Scientist: The target is a bacterial PIN-family toxin from a toxin-antitoxin system, with the sequence: MKIFTDTNVLVSAFTARGLCADLLEVILADHQLITGEIVLTELERVLTKKLNVPQNKVSKTLLFLRKYQIEPIPDKPSDVKVRDEDDRCVLESALRAKADILVTGDKDLLVIANNVPQLKIISPRGFWELLKE

The starting antibody Fv, numbered sequentially along each chain, is: VH: QVQLVQSGAEVKKPGASVKVSCKGSGYTSEILNLHWVRQAPGQRLEWIGEIILPIDFAKYNQKFKGRVTLTVDISASTAYMELSSLRSEDTAVYYCARFAVYFFYGGDIWGQGTLVTVSS VL: DVVMTQSPLSLPVTPGEPASISCRSSQSLVDSDGDNLLNWYLQKPGQSPQLLIYGASNRASGVPDRFSGSGSGTDFTLKISRVEAEDVGVYYCMQLLHDPLTFGQGTKVEIK

Folding the sequences together gives this model.
Amino acid sequence: MKIFTDTNVLVSAFTARGLCADLLEVILADHQLITGEIVLTELERVLTKKLNVPQNKVSKTLLFLRKYQIEPIPDKPSDVKVRDEDDRCVLESALRAKADILVTGDKDLLVIANNVPQLKIISPRGFWELLKE
Amino acid sequence: QVQLVQSGAEVKKPGASVKVSCKGSGYTSEILNLHWVRQAPGQRLEWIGEIILPIDFAKYNQKFKGRVTLTVDISASTAYMELSSLRSEDTAVYYCARFAVYFFYGGDIWGQGTLVTVSS
Amino acid sequence: DVVMTQSPLSLPVTPGEPASISCRSSQSLVDSDGDNLLNWYLQKPGQSPQLLIYGASNRASGVPDRFSGSGSGTDFTLKISRVEAEDVGVYYCMQLLHDPLTFGQGTKVEIK
Repeated sequence: MKIFTDTNVLVSAFTARGLCADLLEVILADHQLITGEIVLTELERVLTKKLNVPQNKVSKTLLFLRKYQIEPIPDKPSDVKVRDEDDRCVLESALRAKADILVTGDKDLLVIANNVPQLKIISPRGFWELLKE
Repeated sequence: QVQLVQSGAEVKKPGASVKVSCKGSGYTSEILNLHWVRQAPGQRLEWIGEIILPIDFAKYNQKFKGRVTLTVDISASTAYMELSSLRSEDTAVYYCARFAVYFFYGGDIWGQGTLVTVSS
Repeated sequence: DVVMTQSPLSLPVTPGEPASISCRSSQSLVDSDGDNLLNWYLQKPGQSPQLLIYGASNRASGVPDRFSGSGSGTDFTLKISRVEAEDVGVYYCMQLLHDPLTFGQGTKVEIK
């Protein structure tokens, strides 16, 4: 499956032991990891500003992720109503990448999941339950 | 099957440093977190720290305060643990490992262990 | 640091009989999702530790079904329904929720 990850999933996976780290390992091994330029831009900001990660390590992280499918920044955000404009760009990136699943902890995206029938929008916990069957 | 292969046994004097390598045989590009653990003779296992491989970011057990450095060379699929200012109580078998937390994907993977002996 | 306390520390067993090992943590091992971050290991003489149980109750792949884990919060149990000669070694619990990661003292299981 093509699995689009947002910034919060990647930050959690790289900063803590837990569900997001384990899910990312499964995605890397058995699925197709997809993300977007909008996500990488935000990831760079979070690693640099909130976590004080040295720039050379931030650059290594981005280089690692660029081995996978990276959707270009959309020229327009999604028409689907989402409260936060950045979330609209993430949603549009996942749609343009033709992802099967968008994994996100963002409640603003999760509450509108039924409005996007071509894309499964689920939480990290929801994805874990899906993989367990 | 993914395997972790460590460098060979080392004998060191107090005050020296040791650098243990951990190479993934087969495939380690999907392992995100690598842990280092040691076991002194007759003692329980003790966690040294972990490194998040893609971002080269390490967290350490405070017990080793400033004496341990975890690094990785992604292109060589090799991680390193360096312990400085060695003392006789640092004599132990040192392991690299990946731990299962929520999923048993690929299981735990443990290196074979590296004996480090610190003697005057 | 979270203290992991195992009981008993030595467990002589007769093959074919059950065995039970207790592990108690000084703090809850329940994460924000409600999962217990506790693993059980067997270390056979001269070998690296091998995973038996992850997440308190999930049997690792290839581990015989005579091994089971249970418990929640601070009290955990590993059970072997019928001990076999190959089950000898030192059993450890490890918590993975709190930094630093910590192990129990070990329980040496041996044939009497």

Colleague: All structures and outcomes here are computed predictions, with no experimental check.

Scientist: Does heavy-chain Tyr102Thr improve binding to the target?

Colleague: Yes, predicted binding improves greatly, and this variant becomes the template. The CDR-H3 tyrosine lies against target Gly18, Leu19 and Trp128, with a backbone hydrogen bond to Asp22. Threonine gives up the Trp128 packing but adds a side-chain hydrogen bond to Asp22. Its short reach probably puts the hydroxyl where that carboxylate can use it.

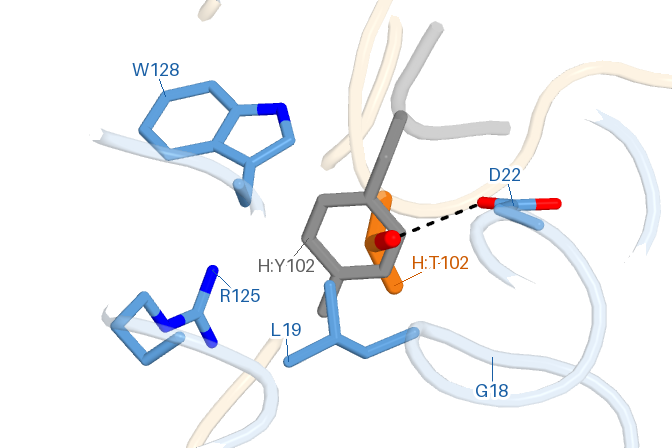
Heavy-chain Tyr102Thr, old side chain gray and new orange, with target Gly18, Leu19, Asp22 and Trp128 in blue. Only one of the repeated predictions is pictured each time, with dashes for its possible hydrogen bonds; the text goes by what most predictions agree on, which may be fewer bonds.

Scientist: Compared with the template, does heavy-chain Glu30Trp bind better?

Colleague: Yes, modelled binding improves, so it is carried forward. In CDR-H1, glutamate only grazes target Glu25 and Ala29, whereas tryptophan covers both and Leu28. Heavy-chain Tyr27 also gains hydrogen bonds to the target backbone. Burying helix surface and removing an acid near Glu25 may both help.

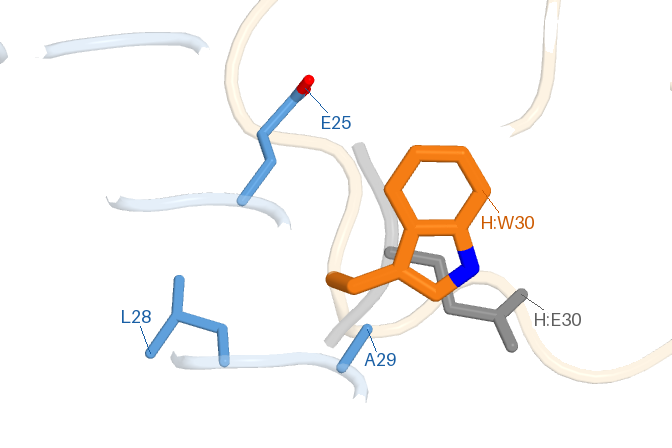
Heavy-chain Glu30Trp beside target Glu25, Leu28 and Ala29.

Scientist: Would heavy-chain Thr102Tyr be a step backward?

Colleague: Yes, predicted binding worsens sharply, so threonine stays. Tyrosine picks up target Leu19 but loses the side-chain hydrogen bond to Asp22, again suggesting that a well-placed hydroxyl outweighs extra packing here.

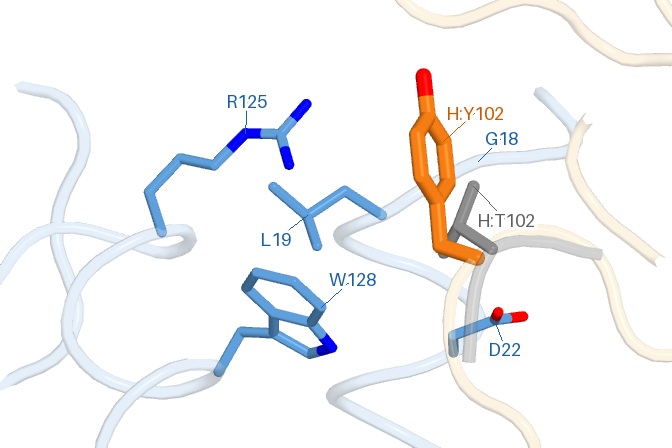
Heavy-chain Thr102Tyr with target Gly18, Leu19, Asp22 and Trp128.

Scientist: Heavy-chain Pro54Phe: good idea or bad idea?

Colleague: Bad idea; computed binding drops steeply. The CDR-H2 proline rests on target Phe64. Phenylalanine also reaches Phe14 and Leu28, but neighbouring heavy-chain Ile55 comes off target Lys60 and Phe64. The loop may need proline's compactness or rigidity to seat its other residues.

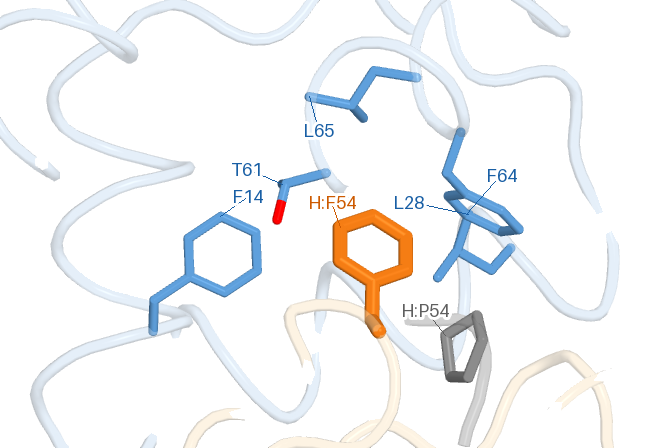
Heavy-chain Pro54Phe among target Phe14, Leu28 and Phe64.

Scientist: Does heavy-chain Asp56Ser weaken or strengthen the grip?

Colleague: Neither, the predicted grip is essentially unchanged, and the template stands. This CDR-H2 position makes a backbone hydrogen bond with target Lys60 either way, so the charge seems dispensable.

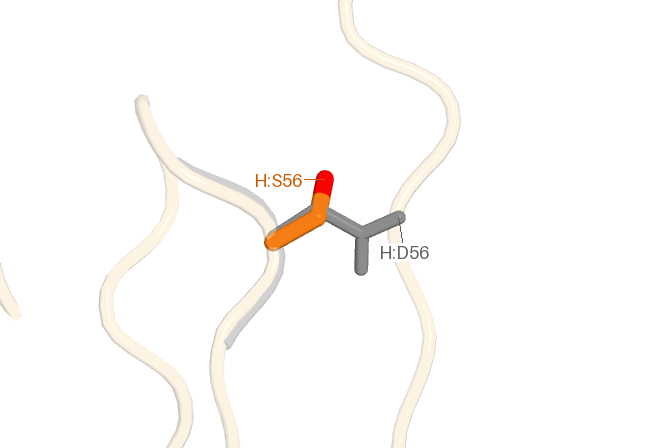
Heavy-chain Asp56Ser, with no target residue close enough to draw.

Scientist: Does light-chain Leu96Asp improve binding?

Colleague: No, it makes predicted binding much worse. The CDR-L3 leucine forms a backbone hydrogen bond with target Arg17. Aspartate loses it and forms no salt bridge, despite the complementary charge. A nonpolar side chain may be what holds this backbone in position.

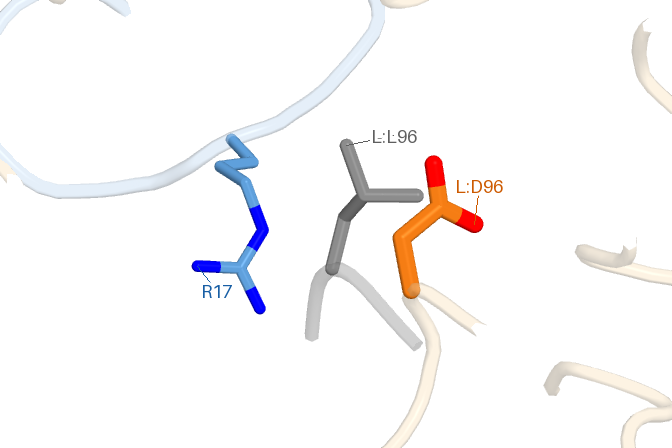
Light-chain Leu96Asp beside target Arg17.

Scientist: Against the template, is binding better with heavy-chain Ile55Glu?

Colleague: No, modelled binding declines severely. Isoleucine in CDR-H2 nestles against target Phe14, Lys60 and Phe64, while glutamate makes only glancing contacts. Heavy-chain Tyr27 also loses its hold on target Leu28 and Ala29. The aromatic patch probably cannot repay the cost of stripping water from a carboxylate.

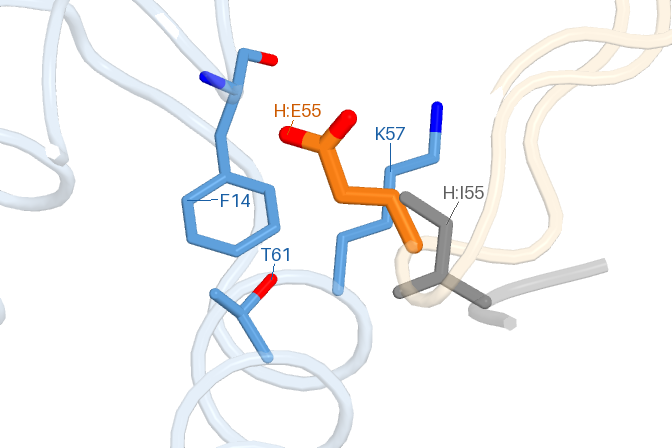
Heavy-chain Ile55Glu near target Phe14, Lys57 and Thr61, with the old binder overlaid on the new pose.

Scientist: Would light-chain Asp99Gln set the binder back?

Colleague: Yes, expected binding is far weaker. The CDR-L3 aspartate forms a salt bridge with target Arg17, which neutral glutamine merely brushes. Polarity alone apparently cannot replace the charge.

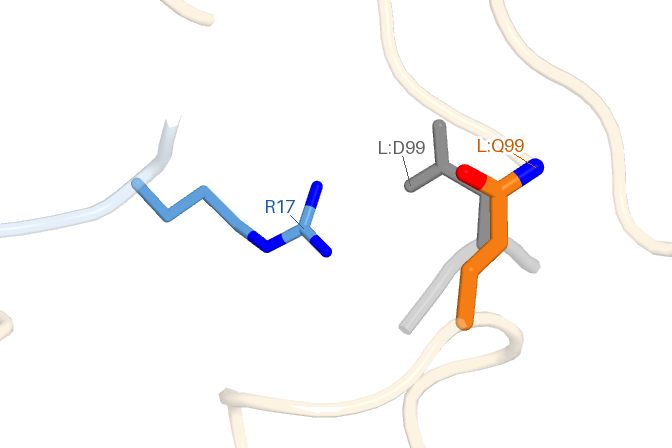
Light-chain Asp99Gln next to target Arg17.

Scientist: And light-chain Asp99Tyr, good or bad for binding?

Colleague: Bad; predicted affinity falls a long way, so aspartate stays. Tyrosine also forfeits the bridge to target Arg17, and a new hydrogen bond from heavy-chain Lys59 to the backbone of target Thr15 does not compensate. Both replacements point to the charge pair as important.

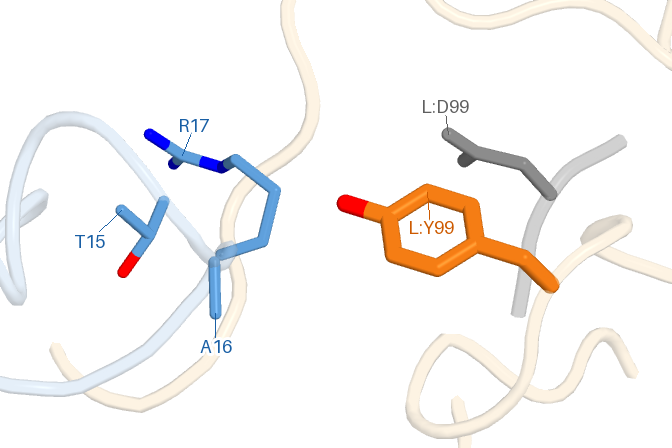
Light-chain Asp99Tyr with target Thr15, Ala16 and Arg17.

Scientist: Does light-chain Asp35Arg loosen or tighten the grip?

Colleague: It loosens the modelled grip greatly. This CDR-L1 position trades a salt bridge with target Arg125 for one with Asp22, plus packing against Leu19 and Trp128. Those contacts alone don't explain the drop. Heavy-chain Ile55 leaves target Lys60 and Phe64, though, so the long, positive side chain may disturb the overall fit.

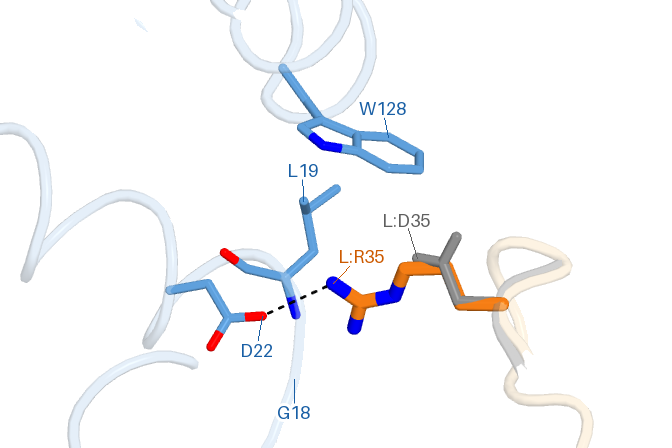
Light-chain Asp35Arg near target Leu19, Asp22 and Trp128, with the old binder overlaid on the new pose.

Scientist: Does heavy-chain Asn33Arg improve binding?

Colleague: Yes, predicted binding improves, and the mutation joins the template. Asparagine in CDR-H1 scarcely meets target Glu25, while arginine hydrogen-bonds to the backbone of target Ala13 and Ala16. Its length and several donors probably suit the carbonyls exposed where a helix ends.

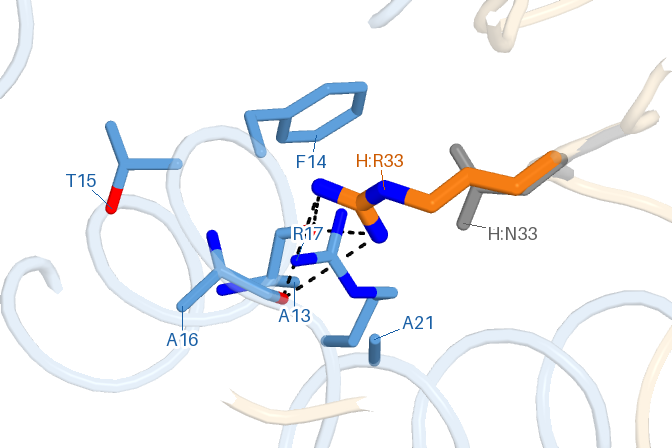
Heavy-chain Asn33Arg with target Ala13, Phe14, Ala16 and Arg17.

Scientist: Compared with that template, does heavy-chain Tyr105Arg bind better?

Colleague: No, computed binding is on a par, and tyrosine stays. Both residues lie against target Val26 and Ala29 from CDR-H3, and the hydrogen bond to Asp30 becomes a salt bridge. They appear to do equivalent jobs.

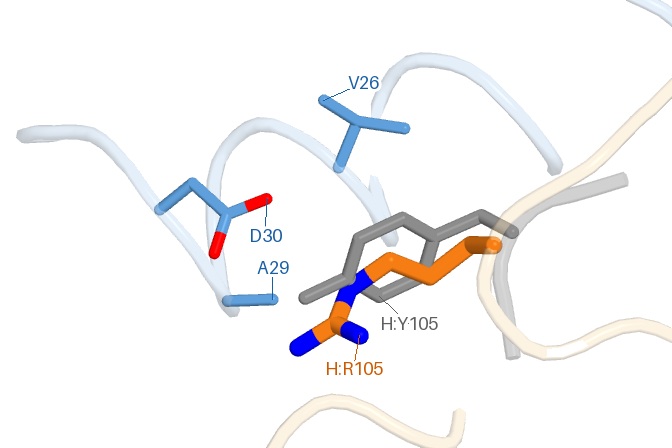
Heavy-chain Tyr105Arg beside target Val26, Ala29 and Asp30.

Scientist: Would light-chain Asp33Tyr be a step backward?

Colleague: No, the prediction is more like standing still, so it isn't adopted. This CDR-L1 position keeps touching target Leu19, loses a backbone hydrogen bond with Arg125, and gains packing against Cys20 and Pro124. Gain and loss plausibly cancel.

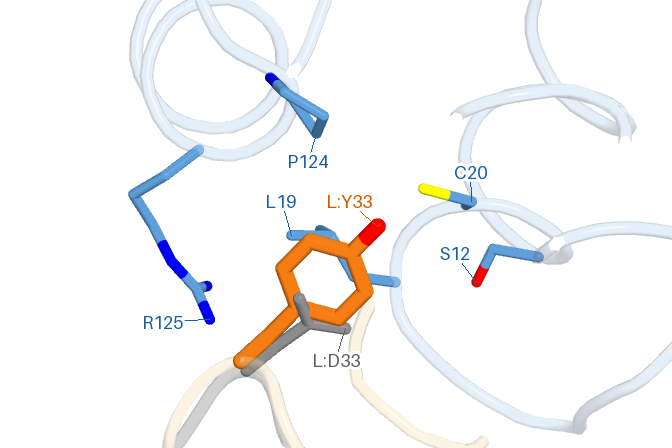
Light-chain Asp33Tyr among target Leu19, Cys20, Pro124 and Arg125.

Scientist: Light-chain Leu96Ile: good idea or bad?

Colleague: Neither, really. Predicted binding holds steady, and leucine remains. Isoleucine preserves the backbone hydrogen bond with target Arg17 and adds some packing there, without evident benefit. Set beside aspartate, it suggests that nonpolar character matters more than exact shape.

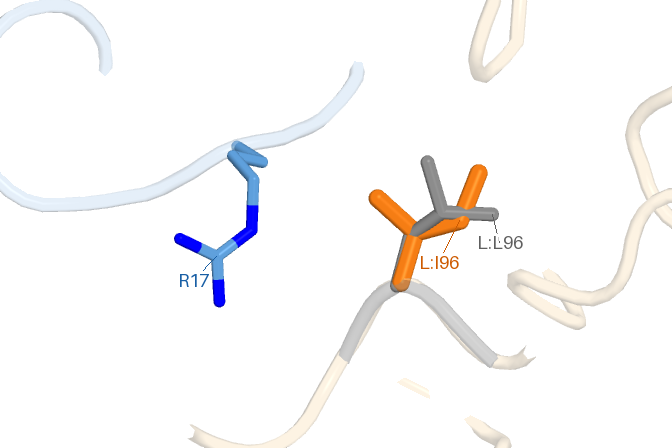
Light-chain Leu96Ile next to target Arg17.

Scientist: Does heavy-chain His35Tyr weaken or strengthen the grip?

Colleague: Neither, the modelled grip is about the same, so histidine stays. In CDR-H1 it just skims target Arg17, while tyrosine leans against it. That closer contact seems to add little around an arginine already well engaged.

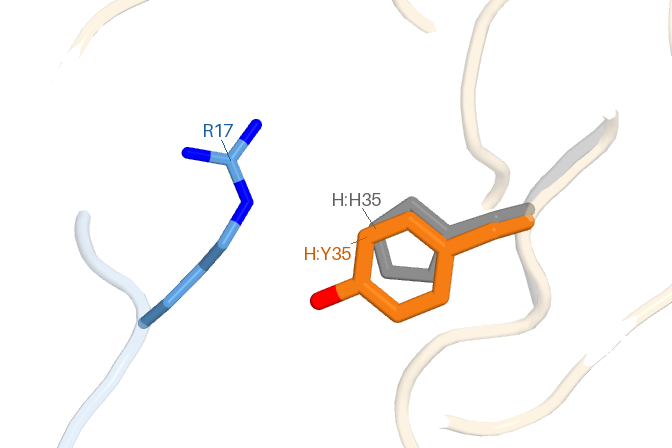
Heavy-chain His35Tyr beside target Arg17.

Scientist: Does heavy-chain Asp56Glu improve binding?

Colleague: No, it is predicted to be roughly neutral and isn't kept. Glutamate loses the backbone hydrogen bond with target Lys60, leaving only a faint contact. Together with serine, this suggests the position contributes little.

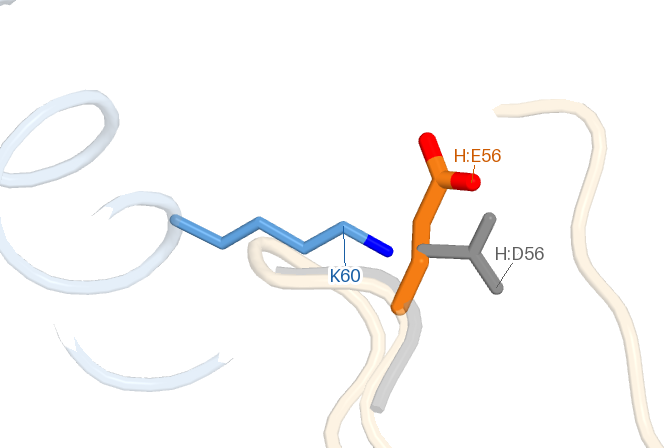
Heavy-chain Asp56Glu near target Lys60.

Scientist: Relative to the template, does light-chain Asp35Gln bind better?

Colleague: No, expected binding is level, and the template is unchanged. Glutamine gives up the salt bridge and hardly touches target Arg125. That bridge therefore looks optional, and arginine's penalty at this position more likely comes from its bulk or positive charge.

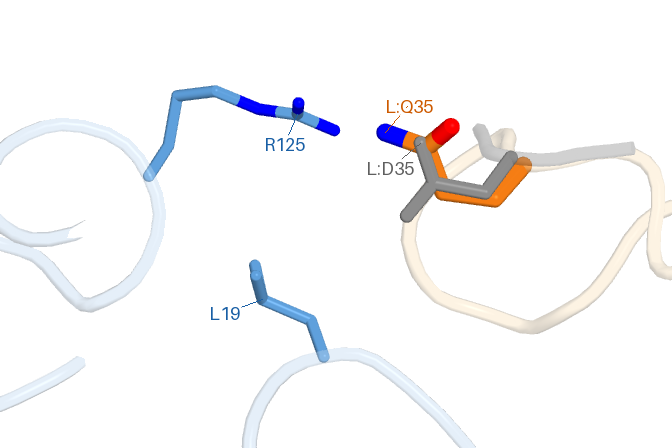
Light-chain Asp35Gln with target Leu19 and Arg125.

Scientist: Which design is best overall?

Colleague: The one with heavy-chain Glu30Trp, Asn33Arg and Tyr102Thr. It is predicted to bind far better than the start, with a confidently modelled interface. Its sequence is: VH: QVQLVQSGAEVKKPGASVKVSCKGSGYTSWILRLHWVRQAPGQRLEWIGEIILPIDFAKYNQKFKGRVTLTVDISASTAYMELSSLRSEDTAVYYCARFAVTFFYGGDIWGQGTLVTVSS VL: DVVMTQSPLSLPVTPGEPASISCRSSQSLVDSDGDNLLNWYLQKPGQSPQLLIYGASNRASGVPDRFSGSGSGTDFTLKISRVEAEDVGVYYCMQLLHDPLTFGQGTKVEIK

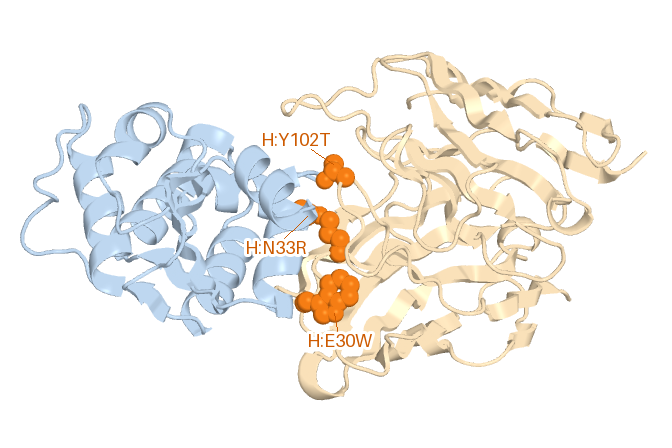
The final complex, target pale blue and binder pale orange, with side chains that differ from the start as orange spheres.

Scientist: What does this target want from a binder?

Colleague: Along the target helix carrying Asp22 and Glu25, the predictions favor a small hydrogen-bonding threonine at heavy-chain 102 and a broad aromatic at heavy-chain 30. They favor a long hydrogen-bond donor at heavy-chain 33 to reach the target backbone. Target Phe14 and Phe64 suit compact proline and hydrophobic isoleucine at heavy-chain 54 and 55, while target Arg17 suits aspartate at light-chain 99 and an aliphatic residue at light-chain 96. Heavy-chain Leu32, Arg98 and Phe103 also sit in the modelled interface, though no variant tests them.

Heavy-chain 35, 56 and 105 and light-chain 33 tolerate the replacements tried, and light-chain 35 accepts glutamine. The predictions disfavor large rings at heavy-chain 54 and 102, acids at heavy-chain 55 and light-chain 96, arginine at light-chain 35, and losing the charge at light-chain 99.